Point mutations in a minibinder against very short patch repair endonuclease

The target was the very short patch repair endonuclease from Actinomycetes.

Target sequence: MARARRADTAPELALRRILHAHRLRYRVGYPVPGAPRRSIDIAFTRARLAIFIDGCYWHGCPQHSTAPKNNAGWWQDKFAANAARDADTNRLLVEKGWTVMRVWEHENPDTVASRVLAALHG

Starting minibinder, 67 residues: NEEVFEIRFSPEEVYRVVLKQSKDDPGMWYLYIYDNDGSLVLQARKEKRELERIISLLQELAREAQQ

The two are predicted to dock like this:
């Protein structure tokens, strides 16, 4: 039974390859200041840029996440709780001078990398 | 003080931008960028000129995307 090859198709890895090609220094899984049980997927600690790559199913992506019609209220509560936690994480980081980017895993990594470079100020 | 506008990459990819002055420190501003679906995709707190530089770079990317 073969497992899917996450690395070949993972948006995180594709983005990291592009960032590496630009000789950018970043941390992976860096703890969120003030909430160390939460982590930043890709962190530029000197520039204070935090990138979160949100899974489409898990974070309620409008394009790819479909809540079952039965128990719709429970699924809406779960998506709302995730959104509230994400908003709190963003607030903690922003108040400490971080720029926060949230990207969906389905987004094109070349496009995402361009936005990262814009947020880093060149 | 608050500025609200859009950055359009295509008819299907439009970002709503909110640039809002901090109540606690008037020299600091908040930047919020939302996608078509209302998802917050970028958030920052910096001096206004720094946020305007980010906005300008995103606007240039949007112009290139329309070519």
């Amino acid at each position: 039974m073969a497992r899917a090859r996450r690395a070949d198709t993972a948006p995180e890895l594709a983005l990291r390859r592009i960032l590496h090609a630009h000789r950018l220094r970043y941390r992976v899984g860096y703890p969120v200041p003030g909430a160390p049980r939460r982590s930043i997927d890709i962190a530029f600690t000197r520039a204070r840029l935090a990138i979160f790559i949100d899974g489409c199913y898990w974070h309620g992506c409008p394009q790819h996440s479909t809540a079952p019609k039965n128990n719709a209220g429970w699924w809406q509560d779960k998506f709302a709780a995730n959104a509230a936690r994400d908003a709190d994480t963003n607030r903690l980081l922003v108040e400490k001078g971080w720029t926060v980017m949230r990207v969906w895993e389905h987004e094109n990594p070349d496009t995402v990398a361009s936005r990262v470079l814009a947020a880093l100020h060149g | 003080n608050e500025e609200v506008f859009e950055i359009r990459f295509s008819p299907e990819e439009v970002y709503r931008v909110v640039l809002k002055q901090s109540k606690d420190d008037p020299g600091m501003w908040y930047l919020y960028i939302y996608d078509n679906d209302g998802s917050l995709v970028l958030q920052a707190r910096k001096e206004k000129r720094e946020l305007e530089r980010i906005i300008s770079l995103l606007q240039e990317l949007a112009r290139e995307a329309q070519q």

Nothing was measured in the laboratory: a prediction model supplied the structures, and its score for the interface decided each outcome.

The first variant carried E50S, in the binder's helix, where the glutamate had no consistent contact with the target. Predicted binding was essentially unchanged, and the starting design was retained. The serine only grazed target G122, which suggested that the glutamate's length and charge had contributed little.

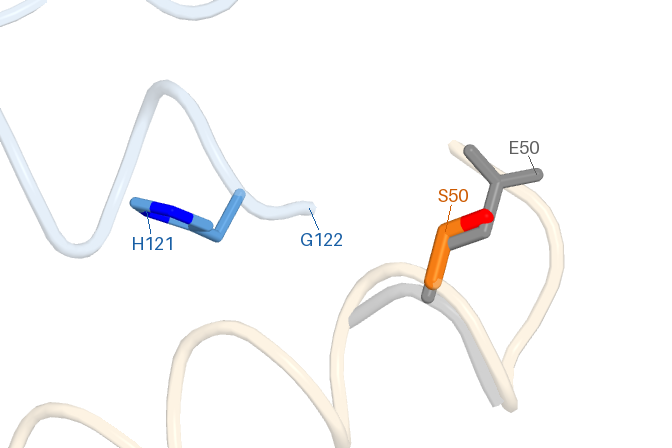
E50S near target H121 and G122, with the old side chain in gray, the new one in orange and target residues in blue. Throughout, dashed lines are the polar contacts of just the one model drawn; the text counts only contacts that most of the models share.

K46Y replaced a lysine on the binder's fourth strand that lightly touched target G97 and T99. The mutation was predicted to diminish binding. The model could not place this variant on the target with confidence, so the cause was uncertain, but a rigid, neutral ring may have been a poor substitute for a flexible, positively charged side chain.

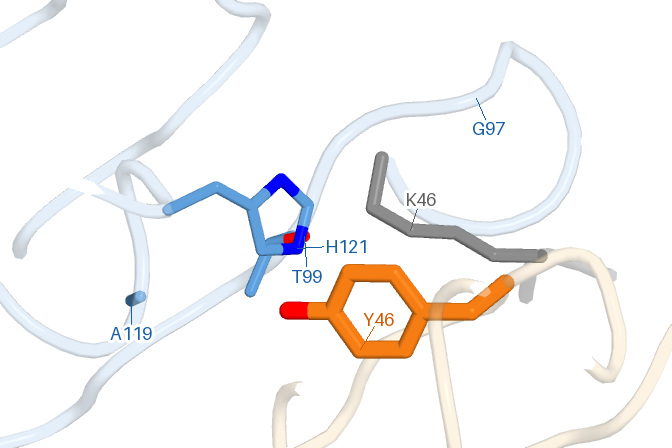
K46Y overlaid on the starting design's pose, with target G97, T99, A119 and H121.

At the binder's N terminus, N1D altered a loop residue that made no lasting contact with the target. The variant was about level with the starting design by the score and was not kept. The aspartate also stayed clear of the target, and although binder R53 now lay against target G122, that contact brought no evident benefit.

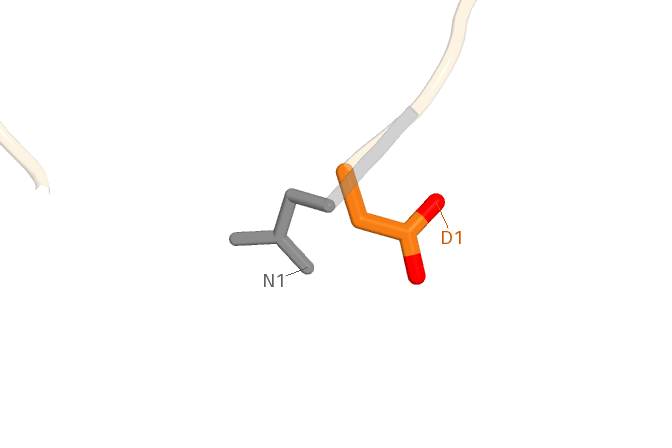
N1D, with no target residue close enough to be drawn.

Q43F changed a fourth-strand glutamine that hydrogen-bonded to target N90, rested against V94 and shared a backbone hydrogen bond with V100. It was predicted to destabilize the complex. No reliable binding mode emerged, possibly because a bulky ring could not be accommodated where the binder and target strands met.

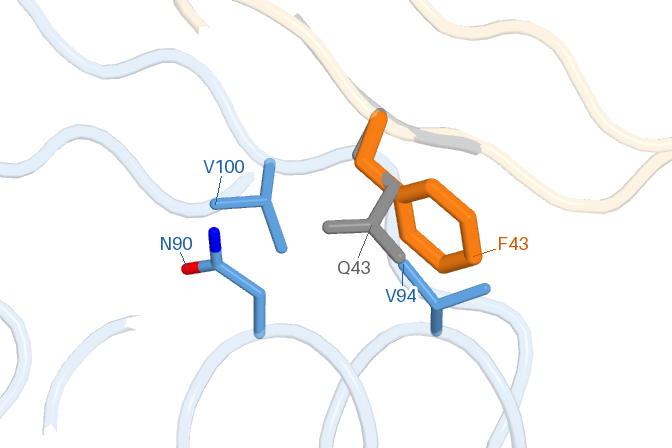
Q43F superimposed on the starting pose, beside target N90, V94 and V100.

In E50I, the helix glutamate that lacked a regular partner on the target became isoleucine. This variant was inferior by the score, and its position on the target was uncertain. Because serine had been tolerated here, loss of the charge was an unlikely explanation. A branched hydrophobic side chain may instead have suited the site less well than a polar one.

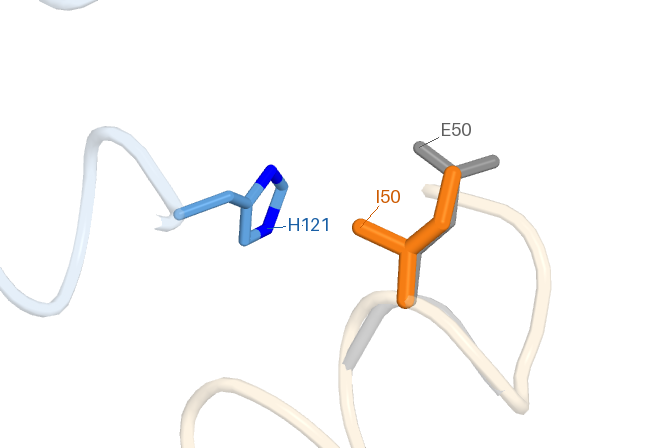
E50I laid onto the starting pose, with target H121.

Q43D put a shorter, acidic side chain in place of the glutamine that contacted target N90, V94 and V100. Binding was predicted to diminish. The model found no dependable arrangement of the two chains. A carboxylate close to the paired backbones and the nonpolar target V94 could have been costly to desolvate, and aspartate is also generally a poor strand former.

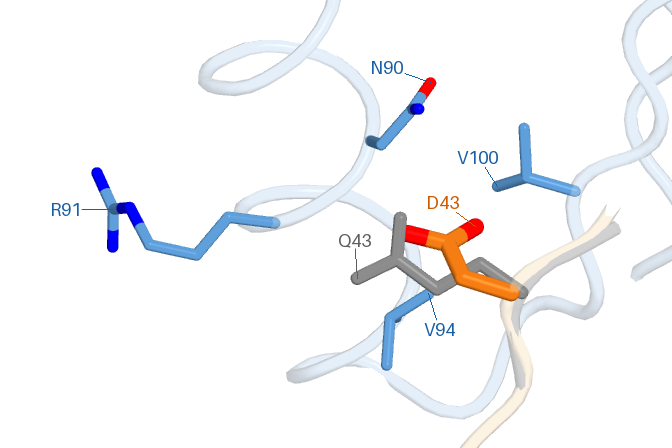
Q43D overlaid on the starting pose, among target N90, R91, V94 and V100.

Binder L40, in the loop leading into the fourth strand, brushed target N90 and R102, and L40D exchanged it for aspartate. The exchange was predicted to destabilize the complex. With no trustworthy placement of the variant, the reason could only be inferred: the leucine may have provided nonpolar cover or local support that a small charged residue could not.

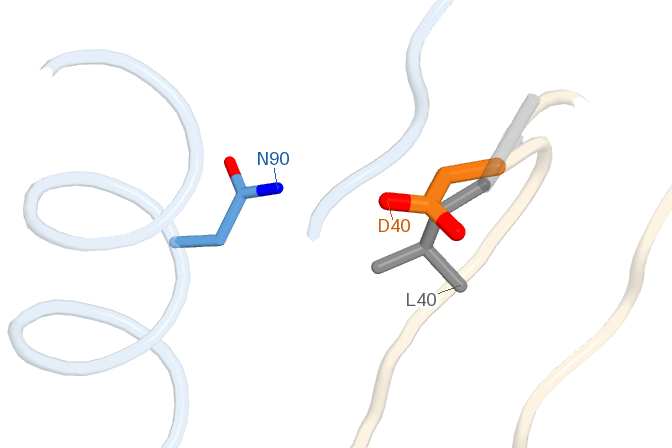
L40D shown next to target N90.

D35V, on the binder's third strand, replaced an aspartate in marginal contact with target W104. By the score, the variant was inferior to the starting design. It was not docked with confidence, so there was no sign that valine gained hydrophobic contact with the tryptophan. The aspartate may have helped to shape the adjoining binder loop.

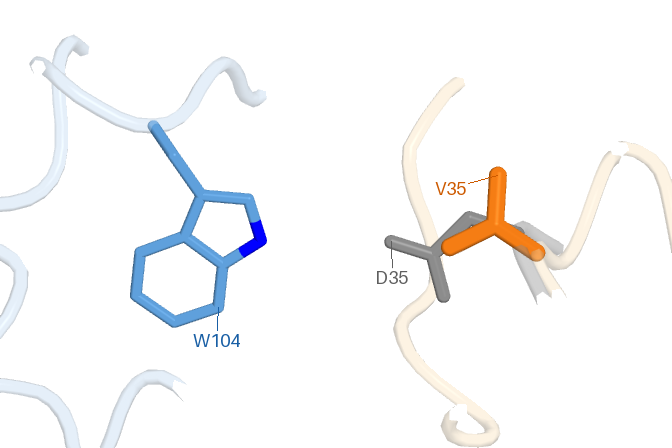
D35V superimposed on the starting pose, with target W104.

R53Y introduced tyrosine at a helix position where arginine just reached target H121. The mutation was predicted to diminish binding, and it left the binder's orientation unresolved. The arginine's slight contact did not explain this result.

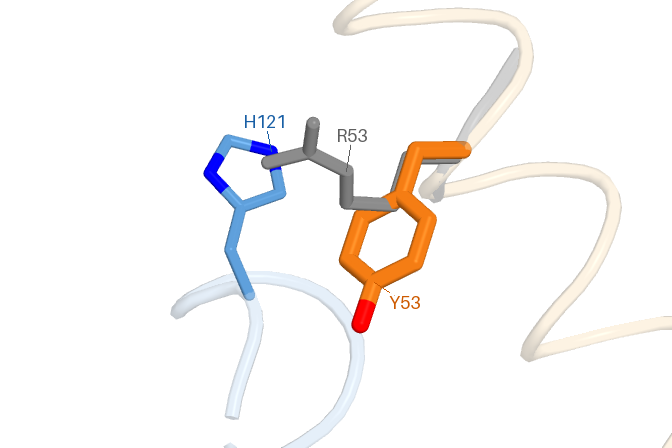
R53Y laid onto the starting pose, beside target H121.

Farther along the binder's helix, L61F enlarged a leucine that packed against S114 in a target helix. This change was predicted to destabilize the complex. No well-defined binding mode was obtained. Phenylalanine preserved the hydrophobic character, so its greater size or flat shape may have fitted poorly between the two helices.

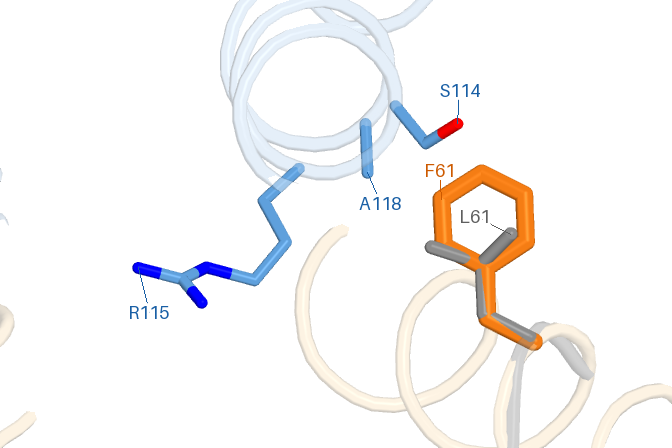
L61F overlaid on the starting pose, with target S114, R115 and A118.

L61D gave the same leucine, the neighbor of target S114, a short acidic replacement. The variant was inferior by the score and could not be positioned reliably. The proximity of target R115 evidently did not compensate. Together with L61F, the result suggested that this site preferred an aliphatic side chain of moderate size.

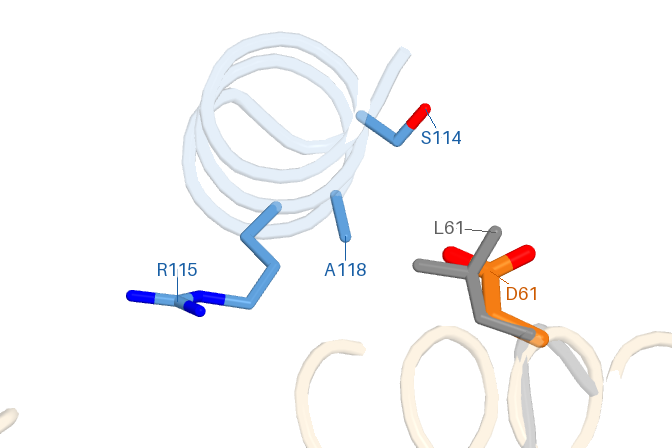
L61D superimposed on the starting pose, near target S114, R115 and A118.

Q43E kept the approximate shape of the glutamine that met target N90, V94 and V100 but converted its amide to a carboxylate. It was predicted to diminish binding, and the modelled arrangement was of low confidence. Since both acids had fared poorly, aspartate's short reach was unlikely to be the whole explanation, and negative charge appeared unwelcome at this site.

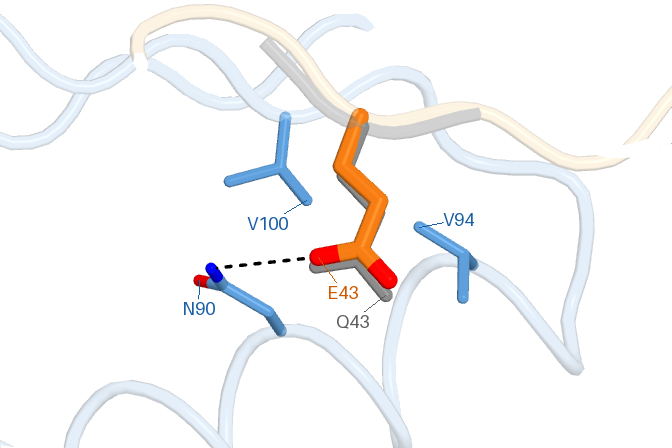
Q43E with target N90, V94 and V100.

A44K placed lysine at the adjacent strand position, where alanine sat against target T99. Relative to the starting design, the mutation was predicted to destabilize the complex. The model gave no convincing placement. A long, charged side chain probably lacked room in a space that a methyl group had occupied.

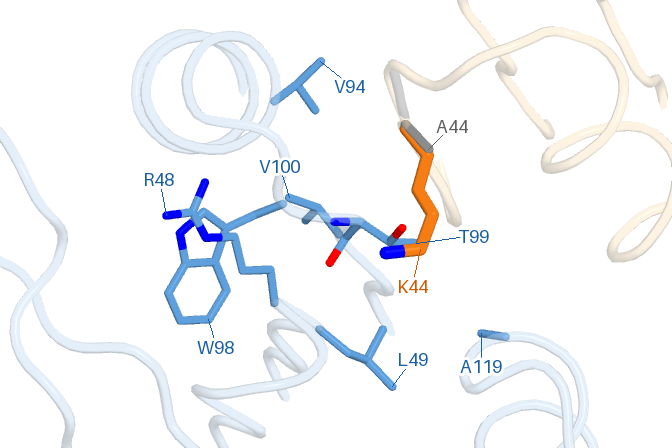
A44K laid onto the starting pose, with surrounding target residues including V94, W98, T99 and V100.

Q43A cut the fourth-strand glutamine, with its contacts to target N90, V94 and V100, back to alanine. The mutation was predicted to boost binding greatly, and this variant became the best design so far. A43 retained the backbone hydrogen bond to target V100 and gave up the contacts with N90 and V94. Given the results for phenylalanine, aspartate and glutamate, a small neutral side chain probably let the strands pair without crowding or burial of a polar group, a gain that outweighed the lost contacts.

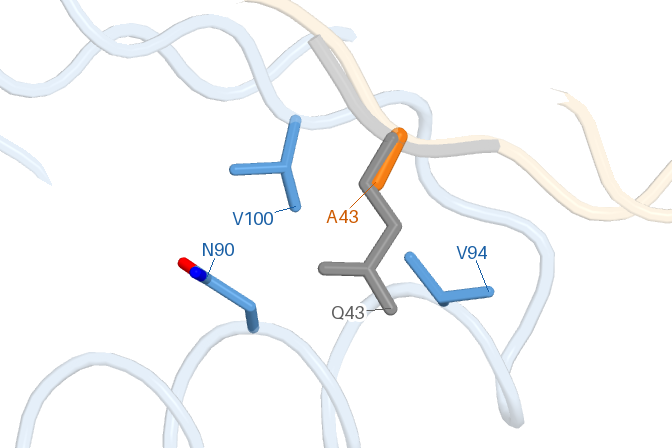
Q43A beside target N90, V94 and V100.

On the Q43A background, K46H substituted histidine for the lysine that skimmed target G97 and T99. The variant was far inferior by the score to the best design so far. Its binding mode was uncertain. As with tyrosine, a largely neutral ring seemed unable to replace the reach and positive charge of lysine.

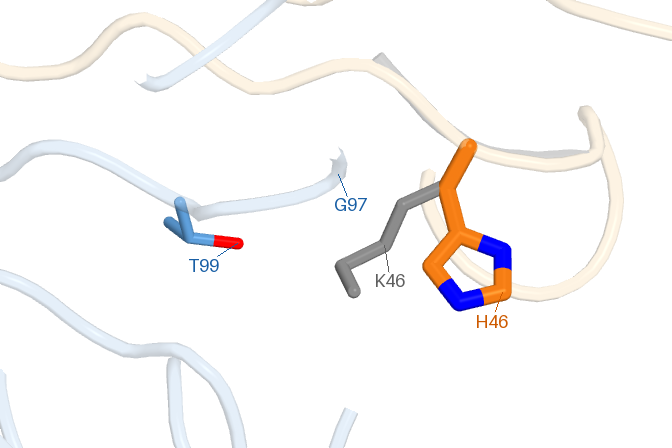
K46H overlaid on the pose of the Q43A design, with target G97 and T99.

L40S, also added to Q43A, put serine in place of the loop leucine that lightly contacted target N90 and R102. It was predicted to destabilize the complex severely. This was despite new contacts: S40 hydrogen-bonded to target N90, binder E13 formed a salt bridge with target R115, and binder Y15 leaned against the same arginine. Both small polar replacements of L40 had now lost ground, implying that its hydrophobic bulk mattered more than its sparse target contacts indicated.

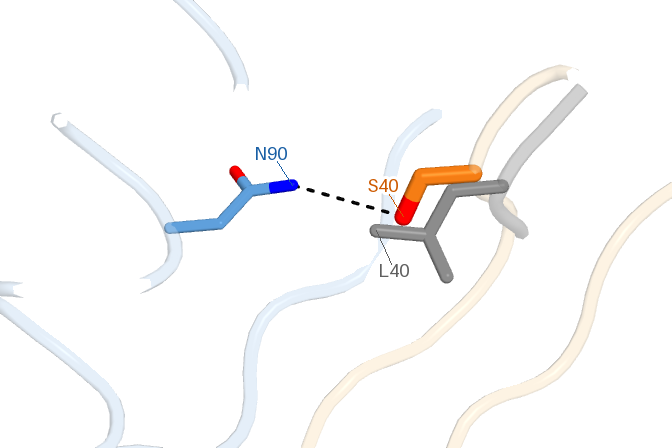
L40S shown with target N90.

K46E reversed the charge of the lysine lying at the edge of target G97 and T99 in the Q43A design. Binding was predicted to diminish sharply, and no credible docking resulted. Tyrosine, histidine and glutamate all lacked the long, flexible arm and terminal amine of lysine, which may have been needed to reach a backbone carbonyl in the target loop.

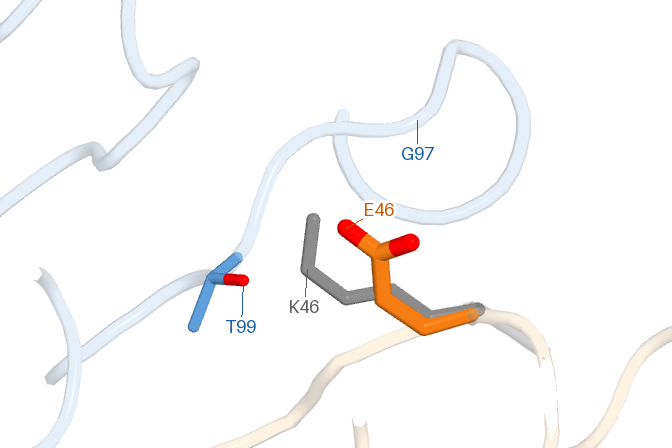
K46E superimposed on the pose of the Q43A design, near target G97 and T99.

L57A, again made on Q43A, shortened a helix leucine that pressed against target A118 and H121. The variant was superior by the score and became the best design so far. A57 still touched target A118 but no longer packed against H121. Elsewhere, binder K46 gained a hydrogen bond to the backbone of target G97, and binder L61 gained contact with target R115. The smaller side chain may have allowed the helix, and the binder with it, to settle more snugly.

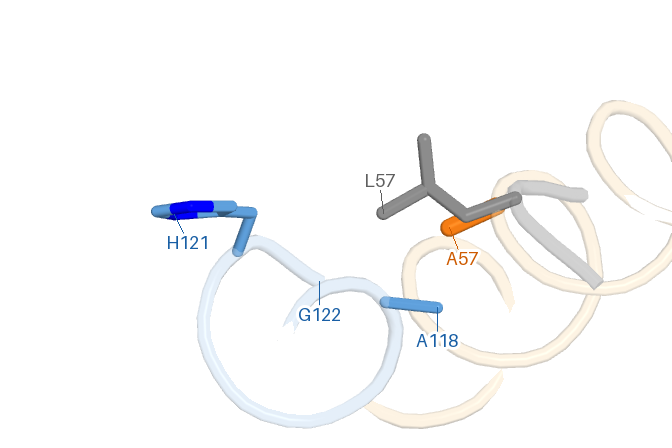
L57A with target A118, H121 and G122.

The best design overall was Q43A/L57A, which was far superior to the starting design by the score and had a confidently predicted interface.

Final sequence: NEEVFEIRFSPEEVYRVVLKQSKDDPGMWYLYIYDNDGSLVLAARKEKRELERIISALQELAREAQQ

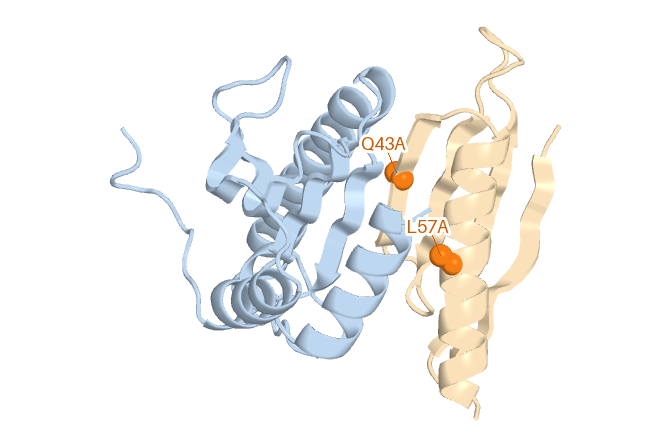
The whole final complex, with the target in pale blue, the binder in pale orange and the side chains changed by Q43A/L57A as orange spheres.

Taken together, the predictions favored a binder that paired its fourth strand with the target strand running through T99 to R102. Binder V41 and A43 formed backbone hydrogen bonds with target R102 and V100, respectively, while binder L42 covered target T99 and M101 and binder A44 met T99. Polar contacts flanked this core. Binder Y30 and R45 both lay against target V94 and engaged target E95, through a hydrogen bond and a salt bridge, respectively, and binder K46 reached the backbone of target G97. Binder D37 touched target P62. The binder's helix supplied a second surface, with A57 and L58 on target A118, L61 on target S114 and R115, and R53 and I54 on target G122. Binder Y15 added a hydrogen bond to target R115. Several of these positions were never mutated, so their roles rested on the modelled structure alone.

Among the side chains compared, the predictions favored alanine at binder positions 43, 44 and 57, leucine at 40 and 61, lysine at 46, aspartate at 35 and arginine at 53. N1D and E50S made little difference. The choices to avoid were phenylalanine or an acid at 43, lysine at 44, a small polar residue at 40, a ring or an acid at 46, and phenylalanine or aspartate at 61, along with D35V, E50I and R53Y. Predicted binding was strongest with small side chains where the strand and helix approached the target closely, and with the neighboring L40, K46 and L61 left in place.